Biochemist: The target is a PadR family transcriptional regulator from Acidobacteriota: MEPLSEAVLFILLSLAEQPRHGYSILKDVEEMSAGRVLLSTGTLYGALRRLLEDRWIERVKQQDTTRGKVAYRLTGSGLTRVQHEMERMKHITRLARVRVAAKEA

The starting nanobody, numbered sequentially along its chain, is: QVQLQESGGGLVQPGGSLRLSCIASGRTISNGSMGWFRQVPGKERTFVSGIYWSDGETYYVNSVKGRFTISRDRAKNTVYLQMNSLKPEDTAVYYCAAMDDDELKDYWGQGTQVTVSS

The two are predicted to dock like this:
Amino acid sequence: MEPLSEAVLFILLSLAEQPRHGYSILKDVEEMSAGRVLLSTGTLYGALRRLLEDRWIERVKQQDTTRGKVAYRLTGSGLTRVQHEMERMKHITRLARVRVAAKEA
Amino acid sequence: QVQLQESGGGLVQPGGSLRLSCIASGRTISNGSMGWFRQVPGKERTFVSGIYWSDGETYYVNSVKGRFTISRDRAKNTVYLQMNSLKPEDTAVYYCAAMDDDELKDYWGQGTQVTVSS
């Protein structure tokens, strides 16, 4: 399975915390990344379309929304995909520590 | 197909105010929102403020909260950004955007320059 892009990873992390509308996702990703990841609406919508197709997220109607307002939430399979990505990053970090420590010696 | 036209930009002193307008025409977006983004030369467009069309819920980036107010007039298909207490850091090209949540597609205006300088 290919690594997630940075933008996709942050979108999934944002939705792991709670269901969110599109503007809320944009704001949360900017905050989580300390301004390093700034999503355009085109990037957000492209990612949302793909994540919906893969069934890693789903549309929901929230209690505080009217007809026509859309929120998204992470599915069980989406959570599994995030967890797989976390394990990949743990592995890379472990390798890096060994290789960097050997160089410093 | 949605067309957006911004107006209201200009040159203003620090502490001053401007009101931006954006008129939408063409297809009606029934499930979506409108908002404002801004761009400083050499950088990507960034979110400023947005408003959901159906219920009027608003969102702001933290740097403009309390200073900027977004509003809409559904009868005129127009969104407004009242910008108060302007700072030099607010200098940018401001773009109106419309977001269609059914199609997952965005539409953009051509931009209006806002310059905050002594």
């Amino acid at each position: 399975m290919e690594p997630l892009s940075e933008a996709v990873l942050f979108i999934l992390l944002s939705l792991a915390e709670q269901p969110r509308h599109g503007y809320s996702i944009l704001k949360d990703v900017e905050e989580m990344s300390a301004g390093r990841v700034l999503l355009s609406t085109g990037t957000l919508y492209g990612a949302l379309r793909r994540l919906l197709e893969d069934r890693w997220i789903e549309r929901v109607k929230q209690q505080d929304t009217t007809r026509g307002k859309v929120a998204y939430r992470l599915t069980g399979s989406g959570l599994t995909r995030v967890q797989h990505e976390m394990e990949r990053m743990k592995h890379i970090t472990r390798l890096a520590r060994v290789r960097v420590a050997a160089k410093e010696a | 197909q949605v067309q957006l036209q911004e107006s209201g930009g200009g040159l203003v002193q620090p502490g001053g105010s401007l009101r931006l307008s954006c008129i939408a025409s063409g297809r009606t977006i029934s499930n979506g929102s409108m908002g404002w983004f801004r761009q400083v030369p050499g950088k990507e467009r960034t979110f400023v403020s947005g408003i959901y069309w159906s219920d009027g819920e608003t969102y702001y980036v933290n740097s403009v909260k309390g200073r900027f107010t977004i509003s809409r007039d559904r009868a005129k298909n127009t969104v407004y950004l009242q910008m108060n207490s302007l700072k030099p850091e607010d200098t940018a090209v401001y773009y109106c955007a419309a977001m269609d949540d059914d199609e997952l597609k965005d539409y953009w205006g051509q931009g209006t320059q806002v310059t905050v300088s002594s």

All structures and binding outcomes here are computed, and none has been measured.

Is the D106→Y design predicted to bind worse than the starting nanobody?

Structural biologist: Yes, worse. D106, in CDR3, hydrogen bonds to the target's T41 and the backbone of G42. Tyrosine gives no reliable pose, perhaps because a bulky, neutral ring cannot replace those short polar links. The start remains the incumbent, our best design so far.

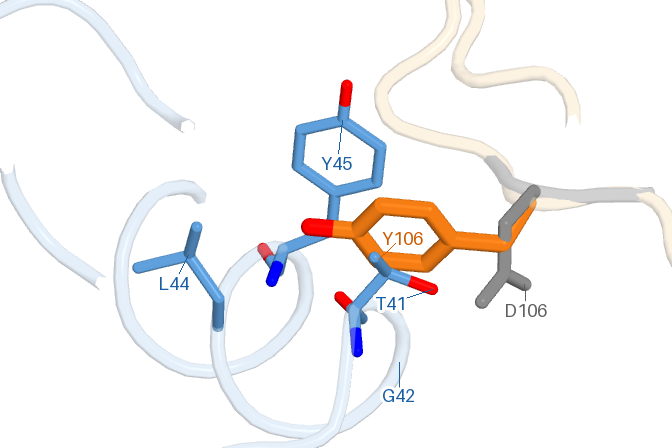
D106→Y laid onto the earlier pose near the target's T41, G42 and Y45, with the old side chain gray, the new one orange and target residues blue. These views use one predicted model apiece and draw its polar contacts as dashes; the text follows the consensus of the predictions, so the two can differ.

Biochemist: What happens to predicted affinity with E57→V?

Structural biologist: It falls. E57, in CDR2, forms a salt bridge with the target's K69. Valine has no charge to offer that lysine, which may be why the complex cannot be placed with confidence.

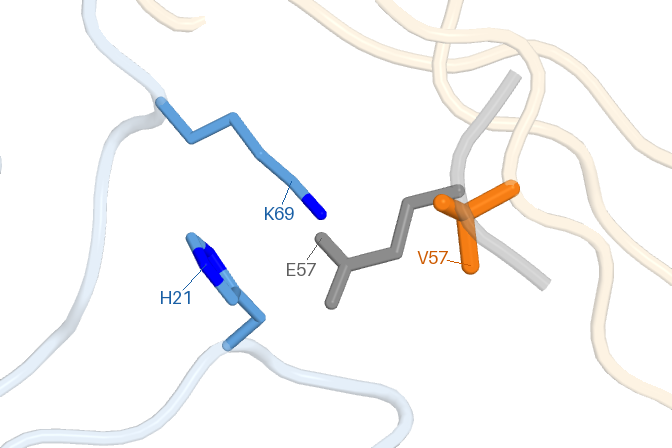
E57→V beside the target's H21 and K69.

Biochemist: Is Y59→I expected to increase affinity?

Structural biologist: Yes, an increase is expected. The CDR2 tyrosine rests against the target's Y23 and S24. Isoleucine keeps both contacts and adds the target's K27, so a compact, branched hydrophobe seems to fit this helix better. This design becomes the incumbent.

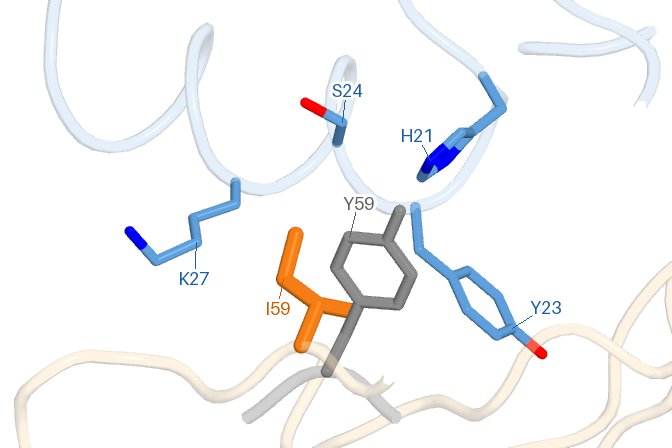
Y59→I with the target's Y23, S24 and K27.

Biochemist: Does E57→K come out worse than the incumbent?

Structural biologist: Yes, its predicted binding is far worse, and no convincing pose emerges. Lysine removes the salt bridge and would set a positive charge beside the target's K69. Together with the valine result, that suggests this position needs an acid.

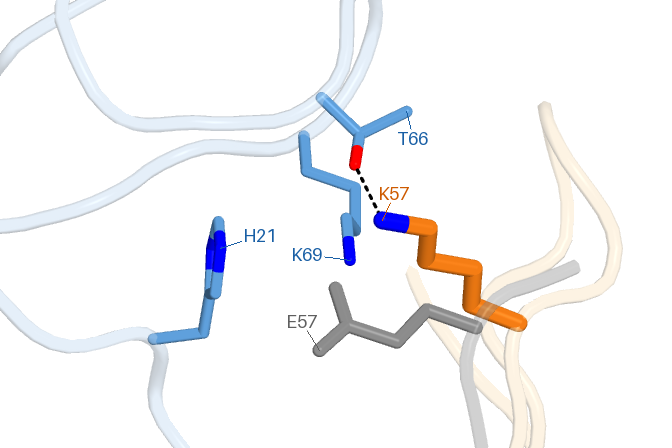
E57→K near the target's H21, T66 and K69.

Biochemist: What do Y52→Q and A97→Y together do to affinity?

Structural biologist: Predicted affinity drops sharply. Y52, in CDR2, lies against the target's H21, Y23 and K69 and hydrogen bonds to the Y23 backbone. A97, at the base of CDR3, only grazes that tyrosine. The pair has no dependable pose; losing one ring or crowding in another could be responsible.

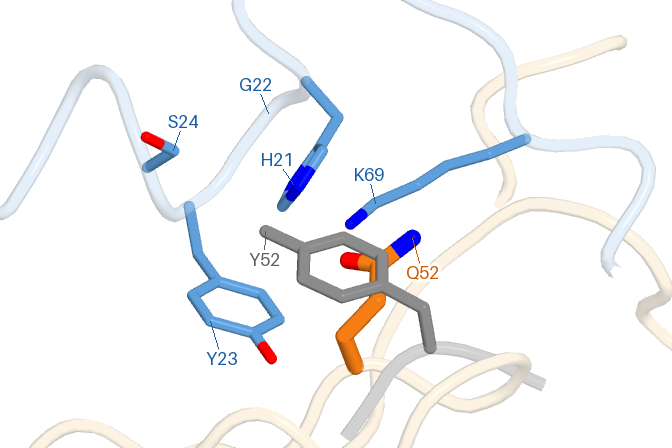
Y52→Q among the target's H21, Y23 and K69.

Biochemist: Should we expect higher affinity from L104→H?

Structural biologist: No, a decrease is expected. This CDR3 leucine nestles against the target's Y45 and R49, and its backbone hydrogen bonds to R49. Histidine keeps only Y45, suggesting that a polar ring suits the patch less well. Elsewhere, binder F47 gains contact with the target's L26, while binder D55 approaches the like-charged target residue D64.

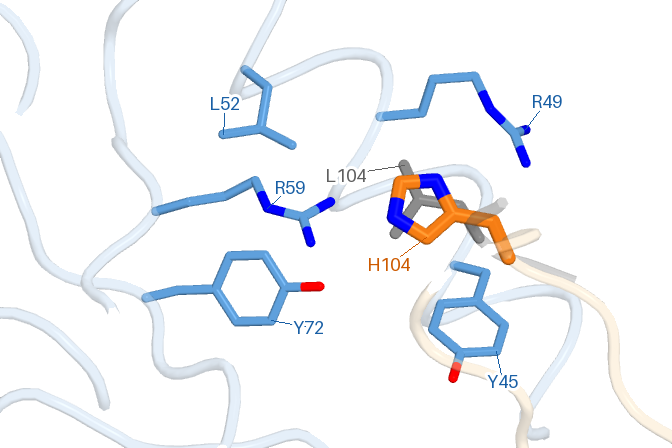
L104→H beside the target's Y45, R49 and L52.

Biochemist: Is a design with M34→W and G50→V predicted to bind worse?

Structural biologist: Yes, far worse, without a trustworthy pose. M34 in CDR1 and G50 in CDR2 both just brush the target's Y23. Added bulk could crowd that ring or disturb the nanobody's own packing, but I cannot separate the two changes.

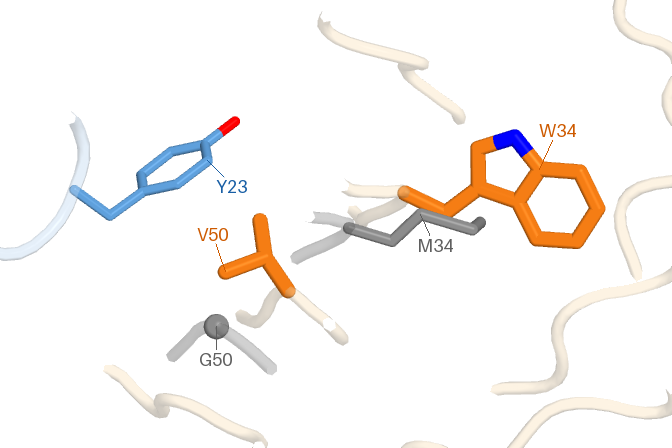
M34→W and G50→V around the target's Y23.

Biochemist: What happens to affinity with G50→R alone?

Structural biologist: It is predicted to fall, and the pose is again uncertain. Glycine has no side chain and makes only glancing contact with the target's Y23. It probably leaves room for that ring, which a long, charged arginine would take away.

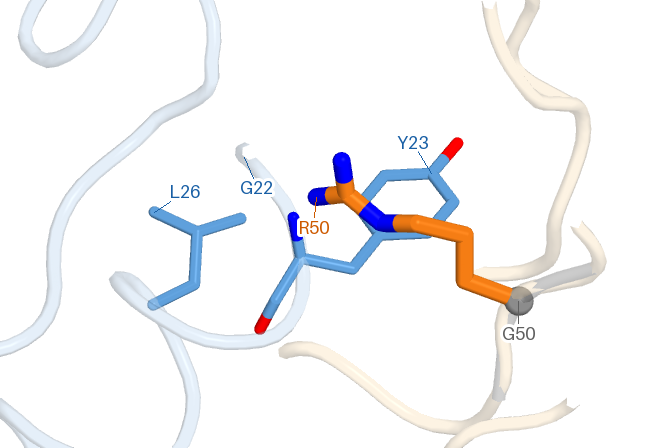
G50→R laid onto the earlier pose near the target's G22, Y23 and L26.

Biochemist: Is D100→Y expected to raise affinity?

Structural biologist: Yes, a large increase is expected. Yet both residues at this CDR3 position only skim the target's Y45, so direct contacts do not explain it. Elsewhere, binder S33 gains a hydrogen bond to the target's Y23, binder F47 meets target L26, and the backbone of binder Y60 bonds to target K27. Binder D101 loses contacts with target R59 and V70. The nanobody may be settling slightly differently. This is the new incumbent.

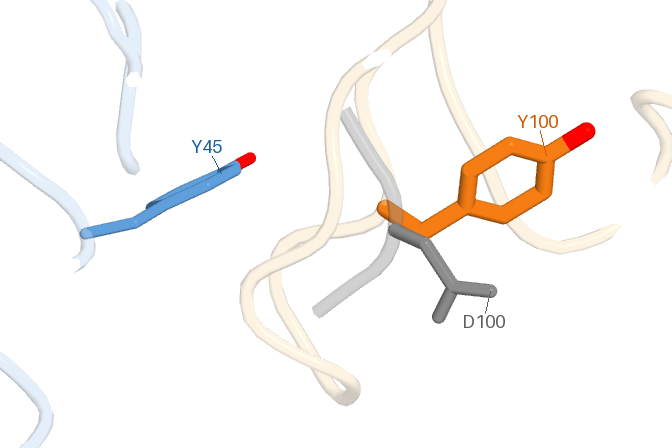
D100→Y beside the target's Y45.

Biochemist: Is Y52→F worse than that incumbent in predicted binding?

Structural biologist: Yes, far worse, with no credible pose. Phenylalanine retains the ring that meets the target's H21, Y23 and K69, but lacks the hydroxyl. That points to the hydrogen bond with the target's Y23 backbone as an important anchor.

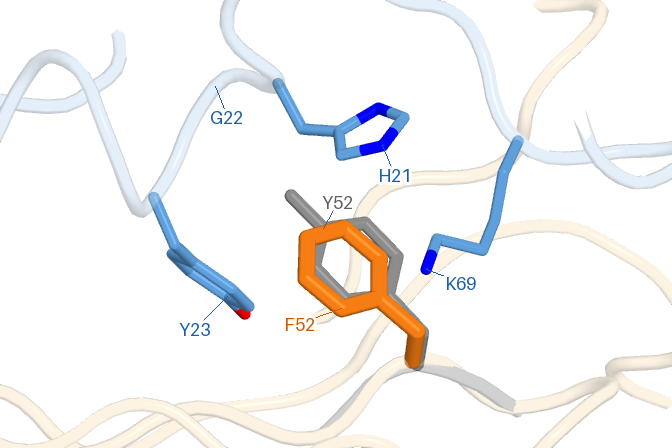
Y52→F laid onto the earlier pose among the target's H21, G22, Y23 and K69.

Biochemist: How does predicted affinity respond to S33→P?

Structural biologist: It falls. This CDR1 serine both touches and hydrogen bonds to the target's Y23. Proline keeps the touch but cannot donate a hydrogen bond, and binder Y52 also loses its packing against Y23. A new bond from binder N62 to the target's K27 apparently does not compensate.

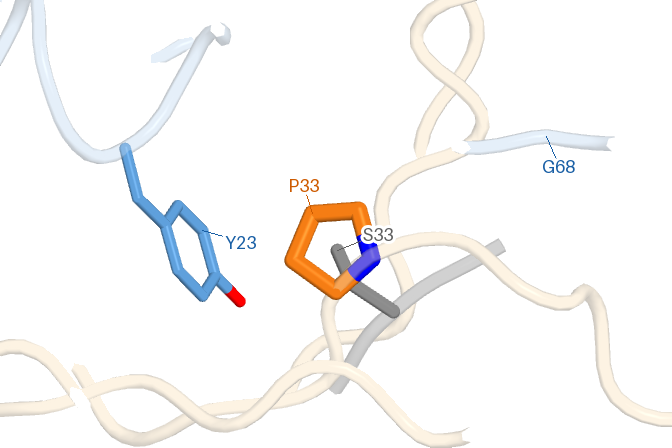
S33→P near the target's Y23 and G68.

Biochemist: Would D101→N be expected to strengthen binding?

Structural biologist: No, a large decrease is expected. In the incumbent, this CDR3 aspartate hydrogen bonds to the target's G22 backbone and Y45, while its own backbone bonds to the target's Y45 and Y72. Asparagine keeps one bond each to Y45 and Y72 and touches target V70, but loses G22. The two side chains are similar in size, so the carboxylate probably matters.

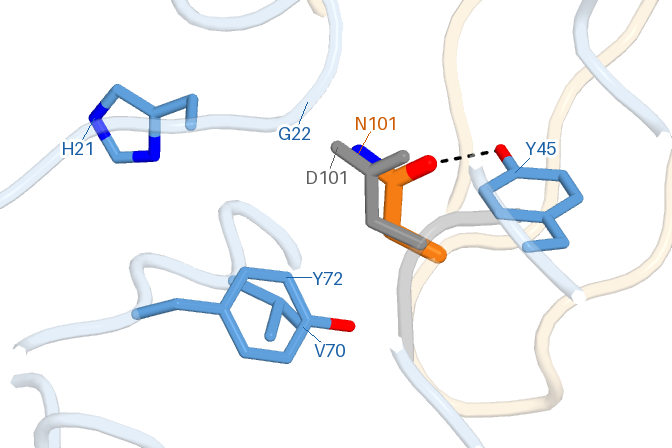
D101→N among the target's G22, Y45, V70 and Y72.

Biochemist: Is D101→S predicted to bind worse than the incumbent?

Structural biologist: Yes, far worse. Serine loses all of the aspartate's hydrogen bonds and simply leans on the target's V70. Neighboring binder D102 also lets go of the target's R59 and V70. A short hydroxyl seems unable to hold this stretch of loop in place.

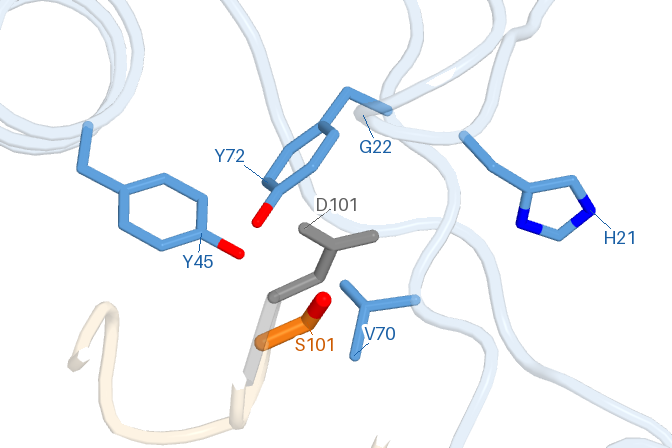
D101→S with the target's G22, Y45, V70 and Y72.

Biochemist: What happens to affinity when D55→N is introduced?

Structural biologist: The prediction is that it falls. D55, in CDR2, packs against the target's K69 and forms a second salt bridge to it, alongside binder E57. Neutral asparagine makes only faint contact with target R67 and K69, and binder S33 loses its bond to target Y23. The lysine appears to favor having both acids.

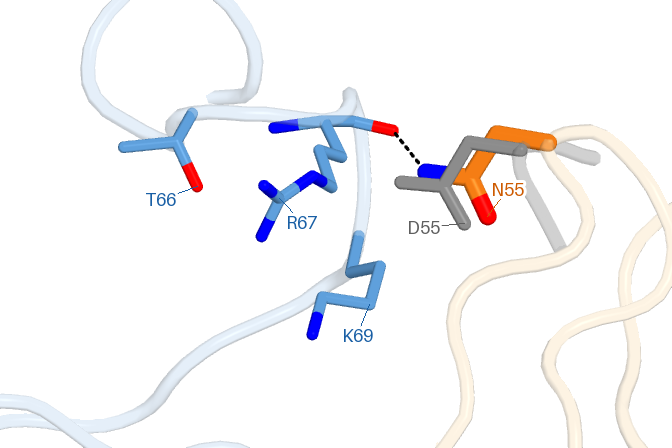
D55→N near the target's R67 and K69.

Biochemist: Is a gain in affinity expected from L104→T?

Structural biologist: No, a large loss is expected, with no secure pose. In the incumbent, the leucine fits against the target's Y45, L48 and R49. Threonine is shorter and more polar, and probably leaves that patch poorly covered.

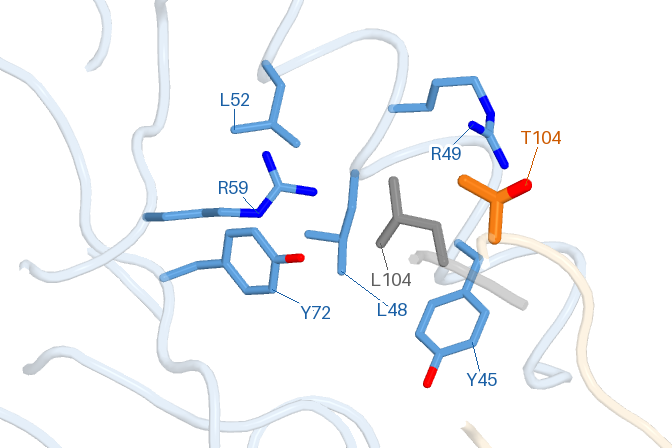
L104→T laid onto the earlier pose by the target's Y45, L48 and R49.

Biochemist: Is the D106→R design worse in the predictions?

Structural biologist: Yes, far worse, and its placement is unreliable. The aspartate hydrogen bonds to the target's T41 and sits against T41 and Y45. Arginine reverses the charge and adds bulk, so, as with tyrosine, the site probably misses its carboxylate.

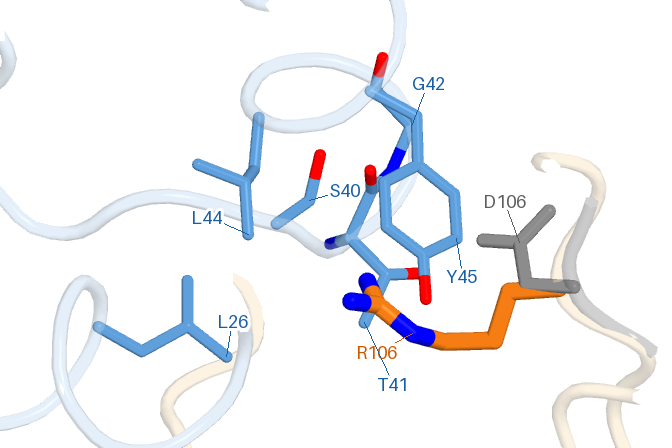
D106→R laid onto the earlier pose near the target's T41, G42 and Y45.

Biochemist: What does L104→A do to predicted affinity?

Structural biologist: It drops steeply, with no well-defined pose. A methyl group is unlikely to span the target's Y45, L48 and R49 as leucine does. Taken with histidine and threonine, this suggests that both size and hydrophobic character count here.

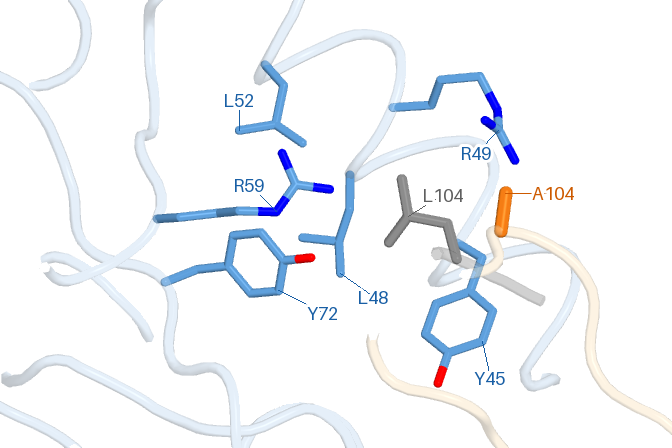
L104→A laid onto the earlier pose by the target's Y45, L48 and R49.

Biochemist: Are Y52→F and D106→S together expected to increase affinity?

Structural biologist: No, a large decrease is expected. The nanobody leaves the site around the target's Y23 and T41. Binder F52 now meets target R94, and binder S106 hydrogen bonds to target R97 and E104. These contacts belong to a different pose and should not be read as gains. Y52→F was already damaging alone, so the serine's share is unclear.

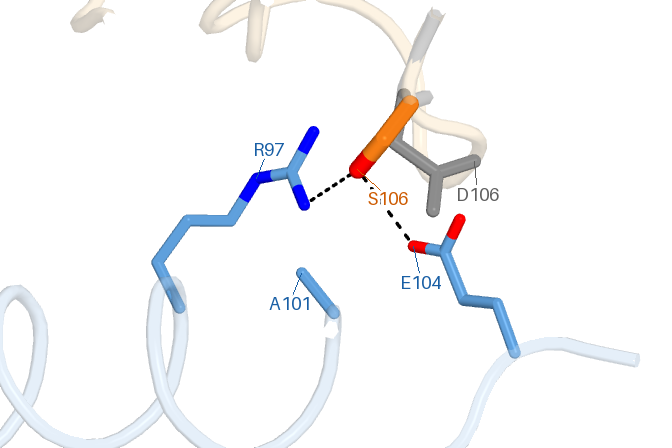
D106→S near the target's R97, A101 and E104, with the old binder laid onto the new pose.

Biochemist: Is the design with M99→H and D106→E predicted to bind worse than the incumbent?

Structural biologist: No, it is predicted to bind better. In CDR3, M99 packs against the target's Y23, T41 and Y45, whereas histidine concentrates on Y45 and hydrogen bonds to it. Glutamate at 106 keeps the charge and reaches further, trading the bond to T41 for bonds to Y23 and Y45 while touching all three.

Binder N62 also gains contacts with the target's K27 and E31, although binder S33, M34 and G35 lose their hydrogen bonds to target Y23. The new polar network plausibly outweighs those losses, but neither change can be credited alone. Both are kept.

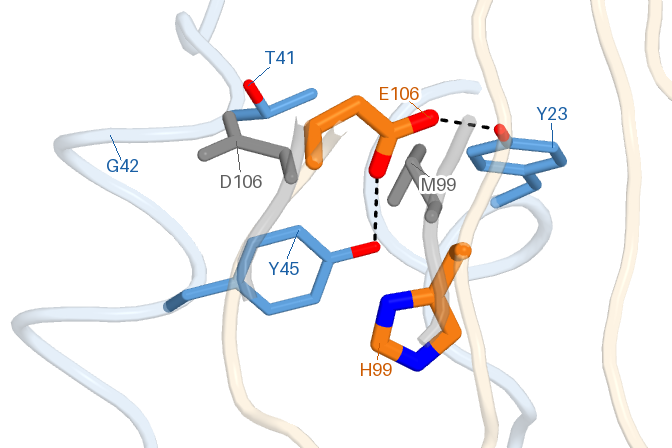
M99→H and D106→E with the target's Y23, T41 and Y45.

Biochemist: Which design is best overall?

Structural biologist: That last one, carrying Y59→I, M99→H, D100→Y and D106→E. It is predicted to bind far better than the start, though its modelled interface is only moderately confident.

Its sequence is: QVQLQESGGGLVQPGGSLRLSCIASGRTISNGSMGWFRQVPGKERTFVSGIYWSDGETIYVNSVKGRFTISRDRAKNTVYLQMNSLKPEDTAVYYCAAHYDDELKEYWGQGTQVTVSS

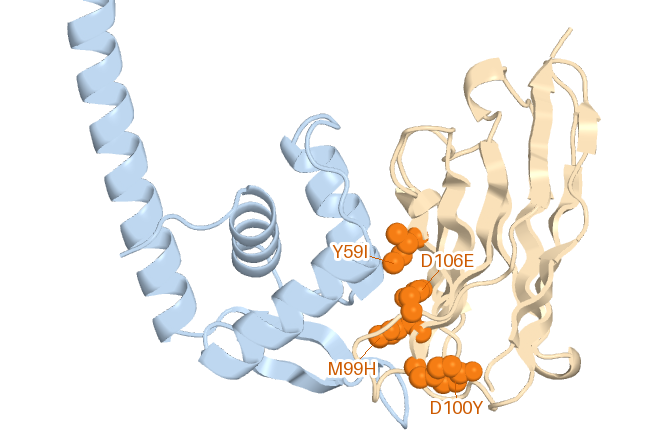
The final complex, with the target pale blue, the binder pale orange and side chains that differ from the start as orange spheres.

Biochemist: So what does this target want from a binder?

Structural biologist: The predictions favor a binder built around the target's Y23, Y45 and K69. In CDR2, they favor tyrosine with its hydroxyl at 52, acids at 55 and 57 facing the lysine, and a compact hydrophobe at 59. In CDR3, they favor aspartate at 101, leucine at 104 and an acid at 106, best as glutamate paired with histidine at 99. Tyrosine at 100 helps, apparently indirectly. Framework residues F37 and F47 complete the packing around the target's Y23 and L26.

They disfavor bulk at binder position 50, proline at 33, smaller or more polar residues at 104, and neutralizing or reversing the acids at 55, 57, 101 and 106. Even changes as modest as dropping the hydroxyl at 52 or making 101 an amide carry a large predicted cost.